The binder covered a strand on the target's surface, together with the loops at either side of it and parts of two nearby helices. Nonpolar side chains were spread along this strand and its neighboring loops, with charged groups among them, so a binder here had to offer both greasy contacts and well-placed polar ones. The target was the Cys-tRNA(Pro)/Cys-tRNA(Cys) deacylase YbaK, an enzyme that removes cysteine wrongly loaded onto proline tRNA. No laboratory measurements were used: the structures and the effects on binding are all computational predictions.

Target sequence: MHVAESLGEDINQVFKTLVLRGDKTGHFVCVIPGDEEVNLKLAAKVSGNKSCDMIPMKELLPTTGYIRGACSPVGMKKHFPTYIHHTCIHYPFIYVSAGQRGLQIKIDPNELIRLVKAEVCTLF
Starting binder, a 67-residue minibinder: MKKLTKVTKKPVYVVREHNGKIYELEDGLYKDDNGEYYFRQIDKKGKVTFVPMGKMAKVMKKYIEEQ

Predicted structure:
């Protein structure tokens, strides 16, 4: 929220990175507009799970290497299946965390998708 | 010297807001054999350095302070 207002950009152009855990496949990553909430039924479906939930905040650092408020889809400790909400393709660039609070990566969404092998889908 | 491969074909920017002003550093994104990410930085004299992604906040802070 604050990042989009500070940058003077459309709030839907700033994406946040969420880490979930599915009952069958384990951890996976959802990248969605910063002002939205992930739909857990949709996230479970696209990831091949019956159910999923967001991991507890205390598990974020050991799972990803990132702290709260600074989770990037790029450079996690381990590769996780990554899903990105389809509205990203409407912009010449989007913003995602650079792994440190207040620091963003401005990147062409198609470059990001290729880089992290994201699946474009509906997540809310 | 680590081998770095450029992993982006289009410009990538590192961006930070400070006191209502937006600061952007343009460069490509690079990756080493261990999967670590780097930004390519060019100083005022044209010297190229590769900064680990995890160190970019310090680089951006220094850049902003020098403006």
């Amino acid at each position: 929220m604050h990042v989009a207002e500070s940058l003077g950009e459309d709030i839907n152009q700033v994406f946040k990175t969420l880490v979930l855990r599915g009952d069958k496949t384990g951890h996976f990553v959802c990248v969605i507009p910063g002002d939205e909430e992930v739909n857990l039924k949709l996230a479970a479906k696209v990831s091949g799970n019956k159910s999923c939930d967001m991991i507890p905040m205390k598990e974020l650092l050991p799972t990803t290497g990132y702290i709260r408020g600074a989770c990037s889809p790029v450079g996690m400790k381990k590769h996780f299946p990554t899903y990105i909400h389809h509205t990203c393709i409407h912009y010449p660039f989007i913003y995602v965390s650079a792994g440190q609070r207040g620091l963003q990566i401005k990147i062409d969404p198609n470059e990001l998708i290729r880089l992290v092998k994201a699946e474009v889908c509906t997540l809310f | 010297m680590k081998k770095l491969t450029k992993v982006t074909k289009k410009p990538v920017y590192v961006v930070r807001e400070h006191n209502g002003k937006i600061y952007e550093l343009e460069d490509g994104l690079y990756k080493d054999d261990n999967g670590e990410y780097y930004f390519r930085q060019i100083d005022k004299k044209g010297k190229v350095t590769f900064v680990p992604m995890g160190k970019m906040a310090k680089v951006m802070k220094k850049y902003i302070e020098e403006q």

In the starting model, the binder's first strand ran alongside target strand residues 104 to 107. Binder Y13 and V15 paired backbone to backbone with target K106 and Q104, while binder V12 and V14 packed on target I107 and L103. Before that strand, a binder loop reached the target helix holding E111, R114 and L115, and K10 formed a salt bridge with target D108. On the other side, binder Y37, F39 and M53 covered target V74, A98 and I105, and G54 and A57 made backbone hydrogen bonds to target Q100. This design was the first template.

The first candidate carried three substitutions, V15F and R16M in the first strand and G54K in the loop before the helix. Together they were predicted to diminish binding, and the template stood. F15 kept the packing on target Y95 and K106 and the backbone pairing with Q104, and K54 kept its backbone hydrogen bond to Q100. M16 still packed on L103 but lost the arginine side chain's hydrogen bond to the backbone of R101. Bulk may have been the difficulty, since phenylalanine and lysine are much larger than valine and glycine, but the three effects cannot be separated.

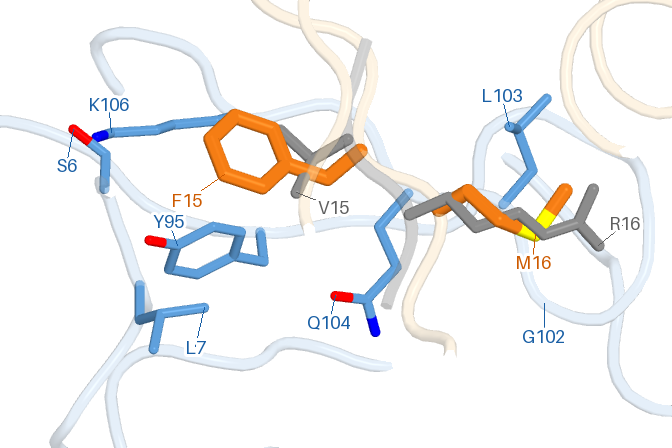
V15F and R16M in close-up, with old side chains gray, new ones orange and target residues S6, L7, Y95, G102, L103, Q104 and K106 blue. Each close-up shows one of several predicted models, with close polar atoms joined by dashes; only those that persist from model to model count as bonds in the text.

The next candidate paired R16Q, in the first strand, with N34D, in a loop that made no steady contact with the target. Predicted affinity rose, and this candidate became the template. Q16 gave up the hydrogen bond to the R101 backbone but still packed on target L103. One inference is that neutral glutamine removed a positive charge from the neighborhood of target R101, which is also positive. N34D came along with it, however, so the gain cannot be assigned to either substitution.

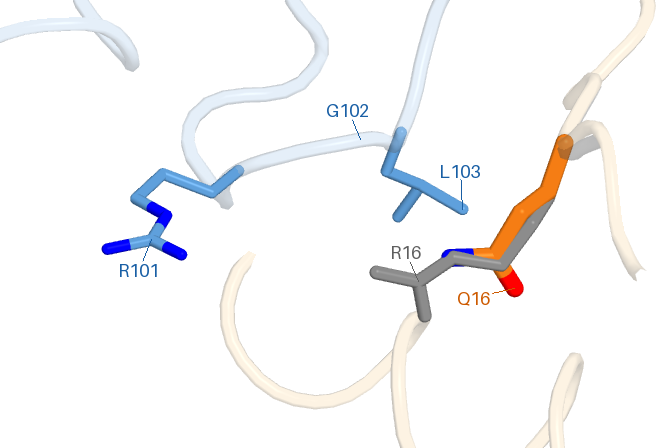
R16Q in close-up, with target residues R101, G102 and L103.

P11Y was then made in the loop just before the first strand. Predicted affinity fell sharply, and the template was kept. P11 had made no steady contact with the target; Y11 only grazed K106, I107 and D108. The whole binder settled differently, and V7 lost both its backbone hydrogen bond to R114 and its packing on L115, while K9 lost its backbone hydrogen bond to E111. New contacts from E17 and F39 did not make up for this in the prediction. The large aromatic ring was probably too bulky for this spot.

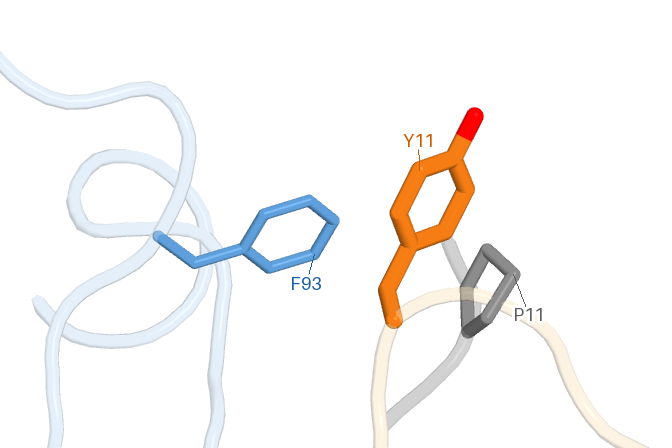
P11Y in close-up, with target residue F93.

T8V changed a residue in the same loop, facing the target helix. It was predicted to be beneficial and was carried forward into the template. T8 had made only light contact with target E111 and R114, whereas V8 packed against E111. The two side chains are similar in size, but valine lacks the hydroxyl group, so a likely reason is that it costs less to bury against the carbon portion of the glutamate side chain.

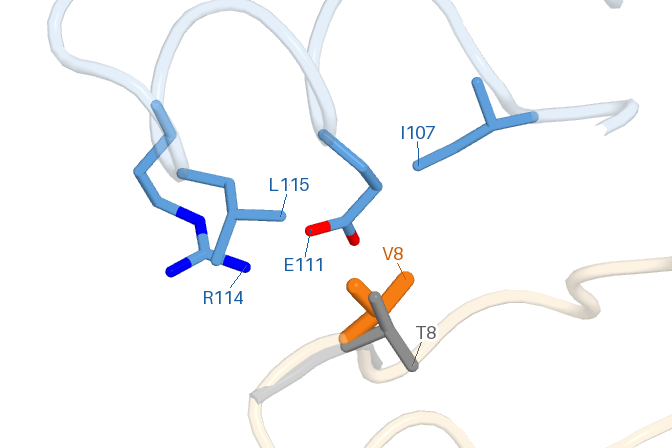
T8V in close-up, with target residues I107, E111, R114 and L115.

At the neighboring position, K9E reversed a charge. It was predicted to be neutral, and the template did not change. K9 had touched target E111 only lightly, while E9 formed a hydrogen bond to E111 through its backbone. The new bond may have been offset by the placing of one negative side chain near another.

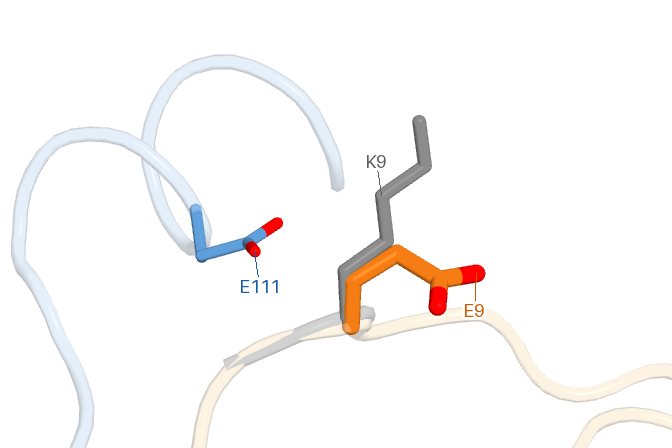
K9E in close-up, with target residue E111.

A57Q altered the start of the binder's helix, where A57 packed on target Q100 and bonded to it through its backbone. Binding was predicted to be strongly diminished, so the template stayed. Q57 had no steady contact with the target at all, and the binder shifted. V7 no longer packed on L115, V8 on E111, or K10 on D108. Glutamine is both longer and more polar than alanine, and this close-packed spot probably had no room for it.

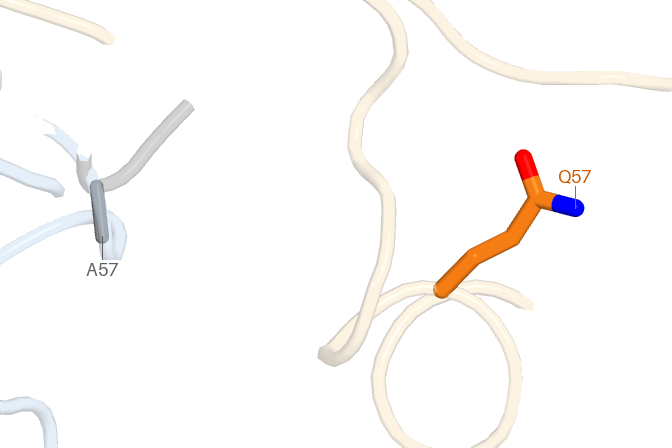
A57Q in close-up, with the old binder laid onto the new pose and no target residue close enough to be drawn.

M53I exchanged one nonpolar side chain for another in the loop leading to the helix. It was predicted to be deleterious, and the template was retained. M53 had packed on target V74, A98 and I105; I53 kept only V74. The packing of A57 on Q100 was lost as well. Isoleucine is shorter than methionine, which plausibly left it unable to span the same patch.

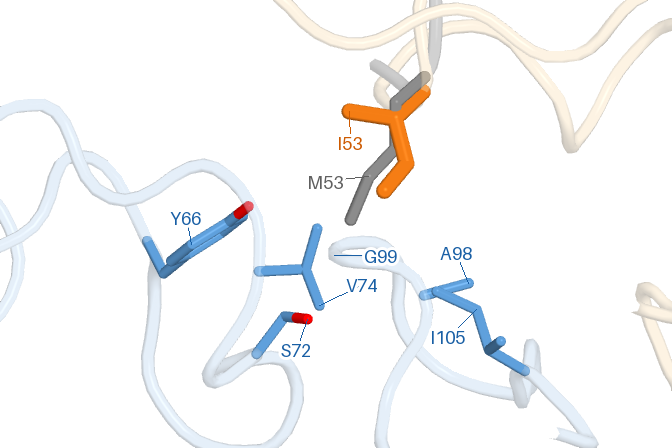
M53I in close-up, with target residues Y66, S72, V74, A98, G99 and I105.

Another candidate combined E17Y in the first strand, Y37W in the third and A57L in the helix. The set was predicted to be strongly deleterious and was not adopted. Taken singly, the new contacts looked reasonable: Y17 packed on target S6, W37 kept its packing on V74, G75 and L115, and L57 held on to Q100 and added L103. Elsewhere, V8 lost E111 and M53 lost I105. All three side chains had grown, so crowding is a possible cause, but no single substitution can be blamed.

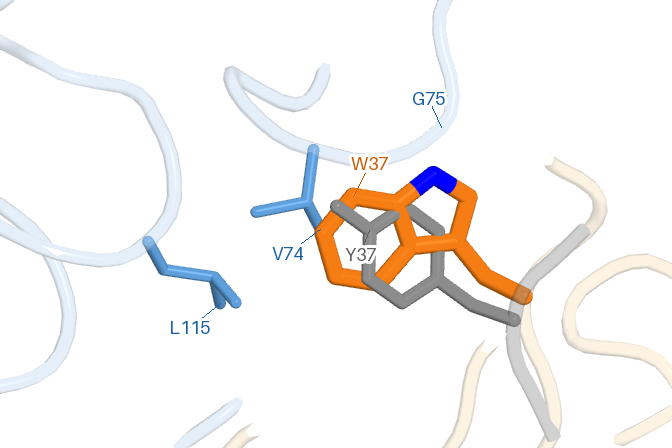
Y37W in close-up, with target residues V74, G75 and L115.

Q41H lay in the third strand, at a position without steady target contact. It was predicted to boost binding and was taken into the template. H41 did not touch the target either, and M53 lost its packing on I105. The contacts therefore do not explain the gain.

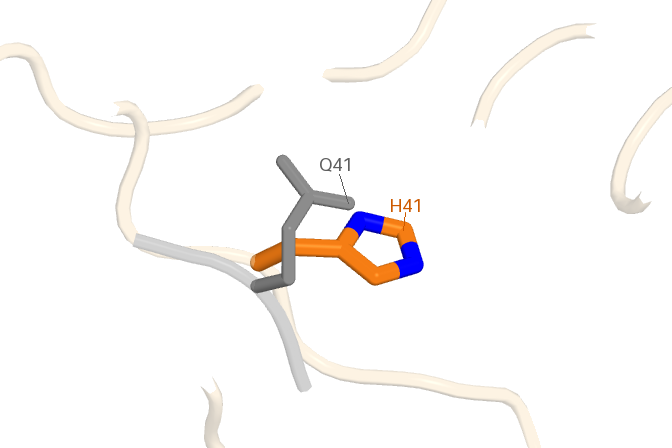
Q41H in close-up, with no target residue close enough to be drawn.

K9E then returned, now joined by D27A in the second strand and G54S in the loop before the helix. Predicted affinity rose again, and this candidate became the template. E9 and K10 both gained backbone hydrogen bonds to target E111, V12 added packing on I105, and V15 lost its packing on K106. S54 kept the backbone bond to Q100, as might be expected of so small a side chain. D27A touched nothing on the target. K9E alone had been neutral in an earlier template, but the three contributions remain unseparated here.

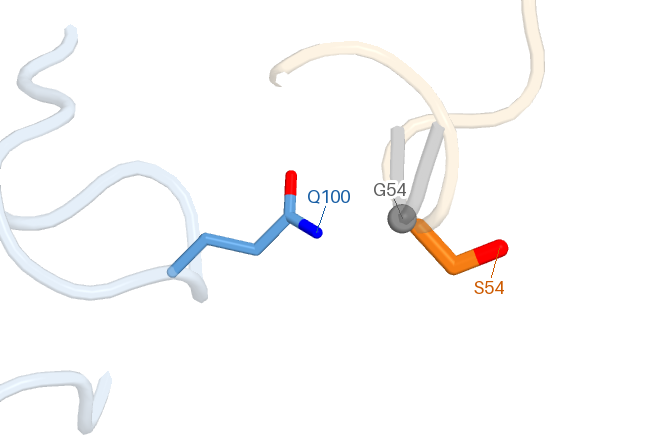
G54S in close-up, with target residue Q100.

E9D shortened the acidic side chain at that position. It was predicted to be neutral, leaving the template as it was. D9 kept the backbone hydrogen bond to target E111, and its negative charge still sat close to that of E111. With charge and backbone contact both unchanged, a similar result is unsurprising.

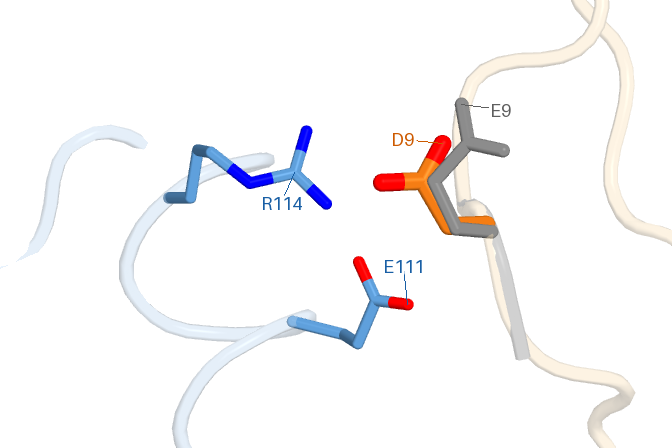
E9D in close-up, with target residues E111 and R114.

A57T returned to the start of the helix with a small polar residue. Predicted affinity was essentially unchanged, and the template stood. T57 kept the backbone hydrogen bond to target Q100 and added one from its side chain, but lost the packing that A57 had made there. K10 also lost its packing on E111. The added polar contact may simply have balanced the lost packing.

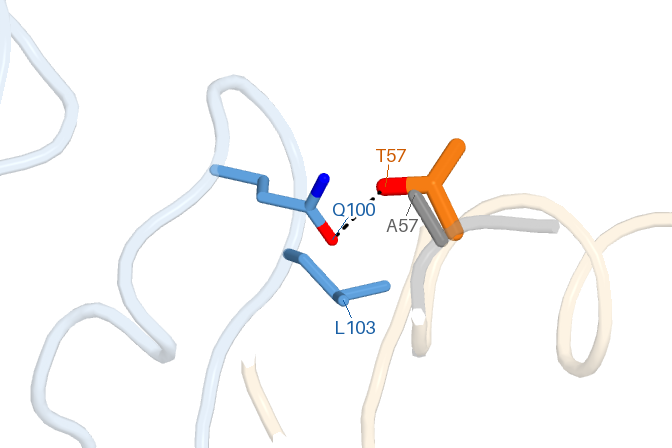
A57T in close-up, with target residues Q100 and L103.

E24N, in the second strand, removed a charge that had formed a salt bridge with target K106. Even so, the change was predicted to be neutral, and the template was not replaced. N24 made only slight contact with K106. Charged groups must shed water to pair, so this salt bridge may have contributed little overall.

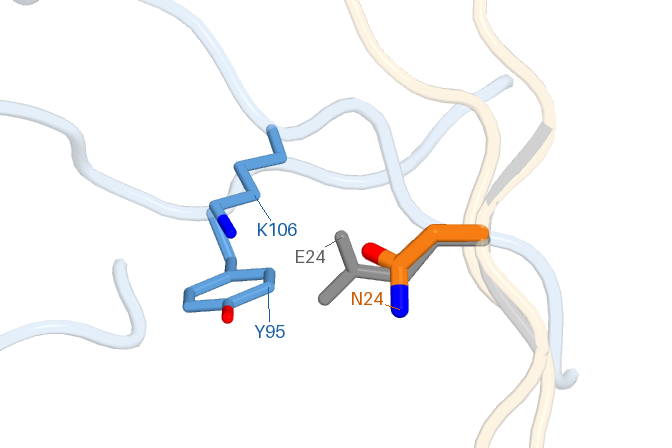
E24N in close-up, with target residues Y95 and K106.

The following candidate joined E9N with V14L. The pair was predicted to have about the same affinity as the template, which remained in place. N9 only brushed target E111 and R114, and K10 lost its contacts with E111 apart from any interaction at D108. L14 still packed on L103, as V14 had. V15 gained packing on L7 and K106, and the Q16 side chain bonded to the backbone of G102. These gains and losses may have cancelled.

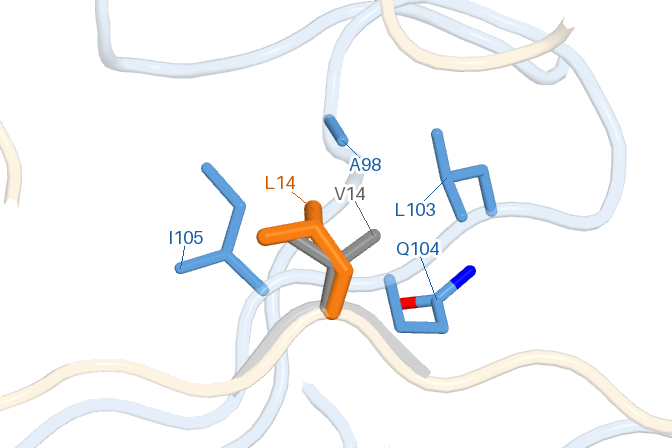
V14L in close-up, with target residues A98, L103, Q104 and I105.

Y13F removed a hydroxyl group from the first strand. It was predicted to be neutral, and the template was kept. F13 preserved the backbone pairing with target K106 and the packing on it, but lost Y13's packing on F93. The retained aromatic ring probably accounts for the similar result.

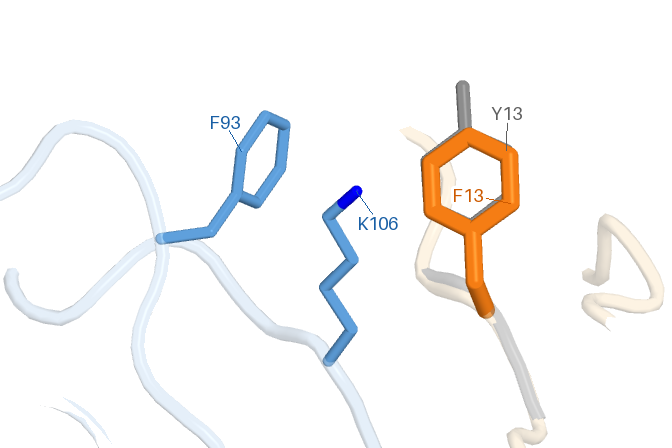
Y13F in close-up, with target residues F93 and K106.

E17R reversed a charge near the end of the first strand. The prediction showed no meaningful change, so the template held. E17 had only just reached target H2, whereas R17 packed on S6. Serine is uncharged, which may be why the reversal mattered so little.

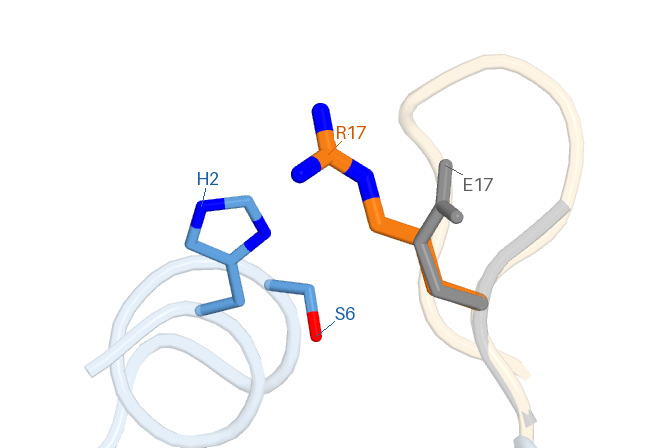
E17R in close-up, with target residues H2 and S6.

The last candidate combined I22T and E24Q in the second strand with A57L in the helix. Together they were predicted to be neutral, and the template was not changed. The T22 side chain bonded to the backbone of target S6 and still packed on L7. Q24 replaced the salt bridge to K106 with a hydrogen bond, and L57 kept its Q100 contacts while adding L103. Polar contacts had largely been exchanged for one another, which may explain the even result, though opposing effects could be hidden within the set.

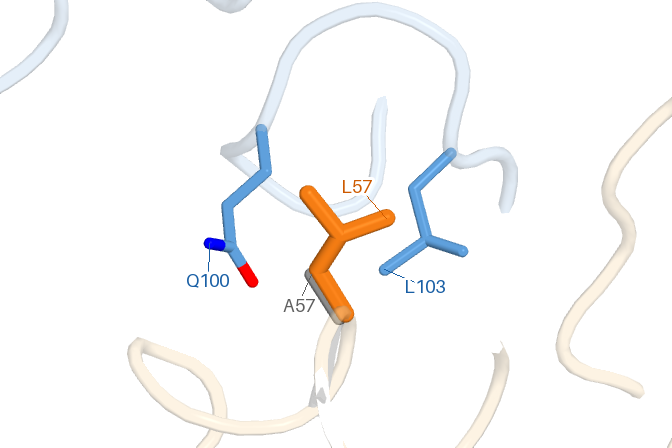
A57L in close-up, with target residues Q100 and L103.

The overall best was therefore the template formed when K9E, D27A and G54S were added. It also carried T8V, R16Q, N34D and Q41H, and its predicted affinity was far above that of the starting design.

Final binder: MKKLTKVVEKPVYVVQEHNGKIYELEAGLYKDDDGEYYFRHIDKKGKVTFVPMSKMAKVMKKYIEEQ

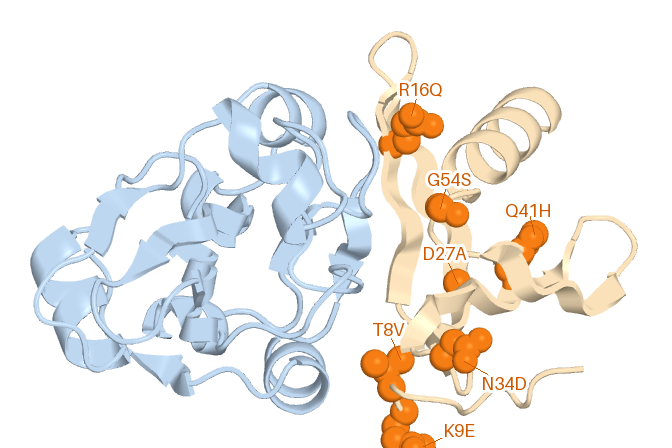
The whole final complex, with the target pale blue, the binder pale orange and the side chains that differ from the start shown as orange spheres.

What the predictions favored was a first strand paired with target Q104 and K106, with nonpolar side chains at 12 and 14 against I105, I107 and L103. Position 13 accepted either aromatic residue tried. At 16, neutral, polar glutamine appeared in a better candidate and methionine in a worse one, both alongside other substitutions. In the loop before the strand, valine suited position 8, against E111, while position 9 tolerated lysine, glutamate, aspartate and, in a pair, asparagine. Proline at 11 was worth keeping, since tyrosine there disrupted the neighboring contacts.

Around V74 and A98, the predictions favored a long, flexible methionine at 53 over isoleucine. Position 54 appeared to want a small residue, although serine and lysine were both tested only in combinations. Alanine or threonine suited 57; glutamine did not, and leucine gave mixed results in two different sets. The salt bridge from 24 to K106 seemed dispensable. Y37, F39, M56 and M60 also lined the interface, but only Y37 was varied, and only within a failing set.

The main things to avoid were bulk at 11, a long polar side chain at 57, and the assumption that more contacts mean stronger predicted binding. Q41H improved the prediction without touching the target, and several candidates gained contacts without any predicted benefit.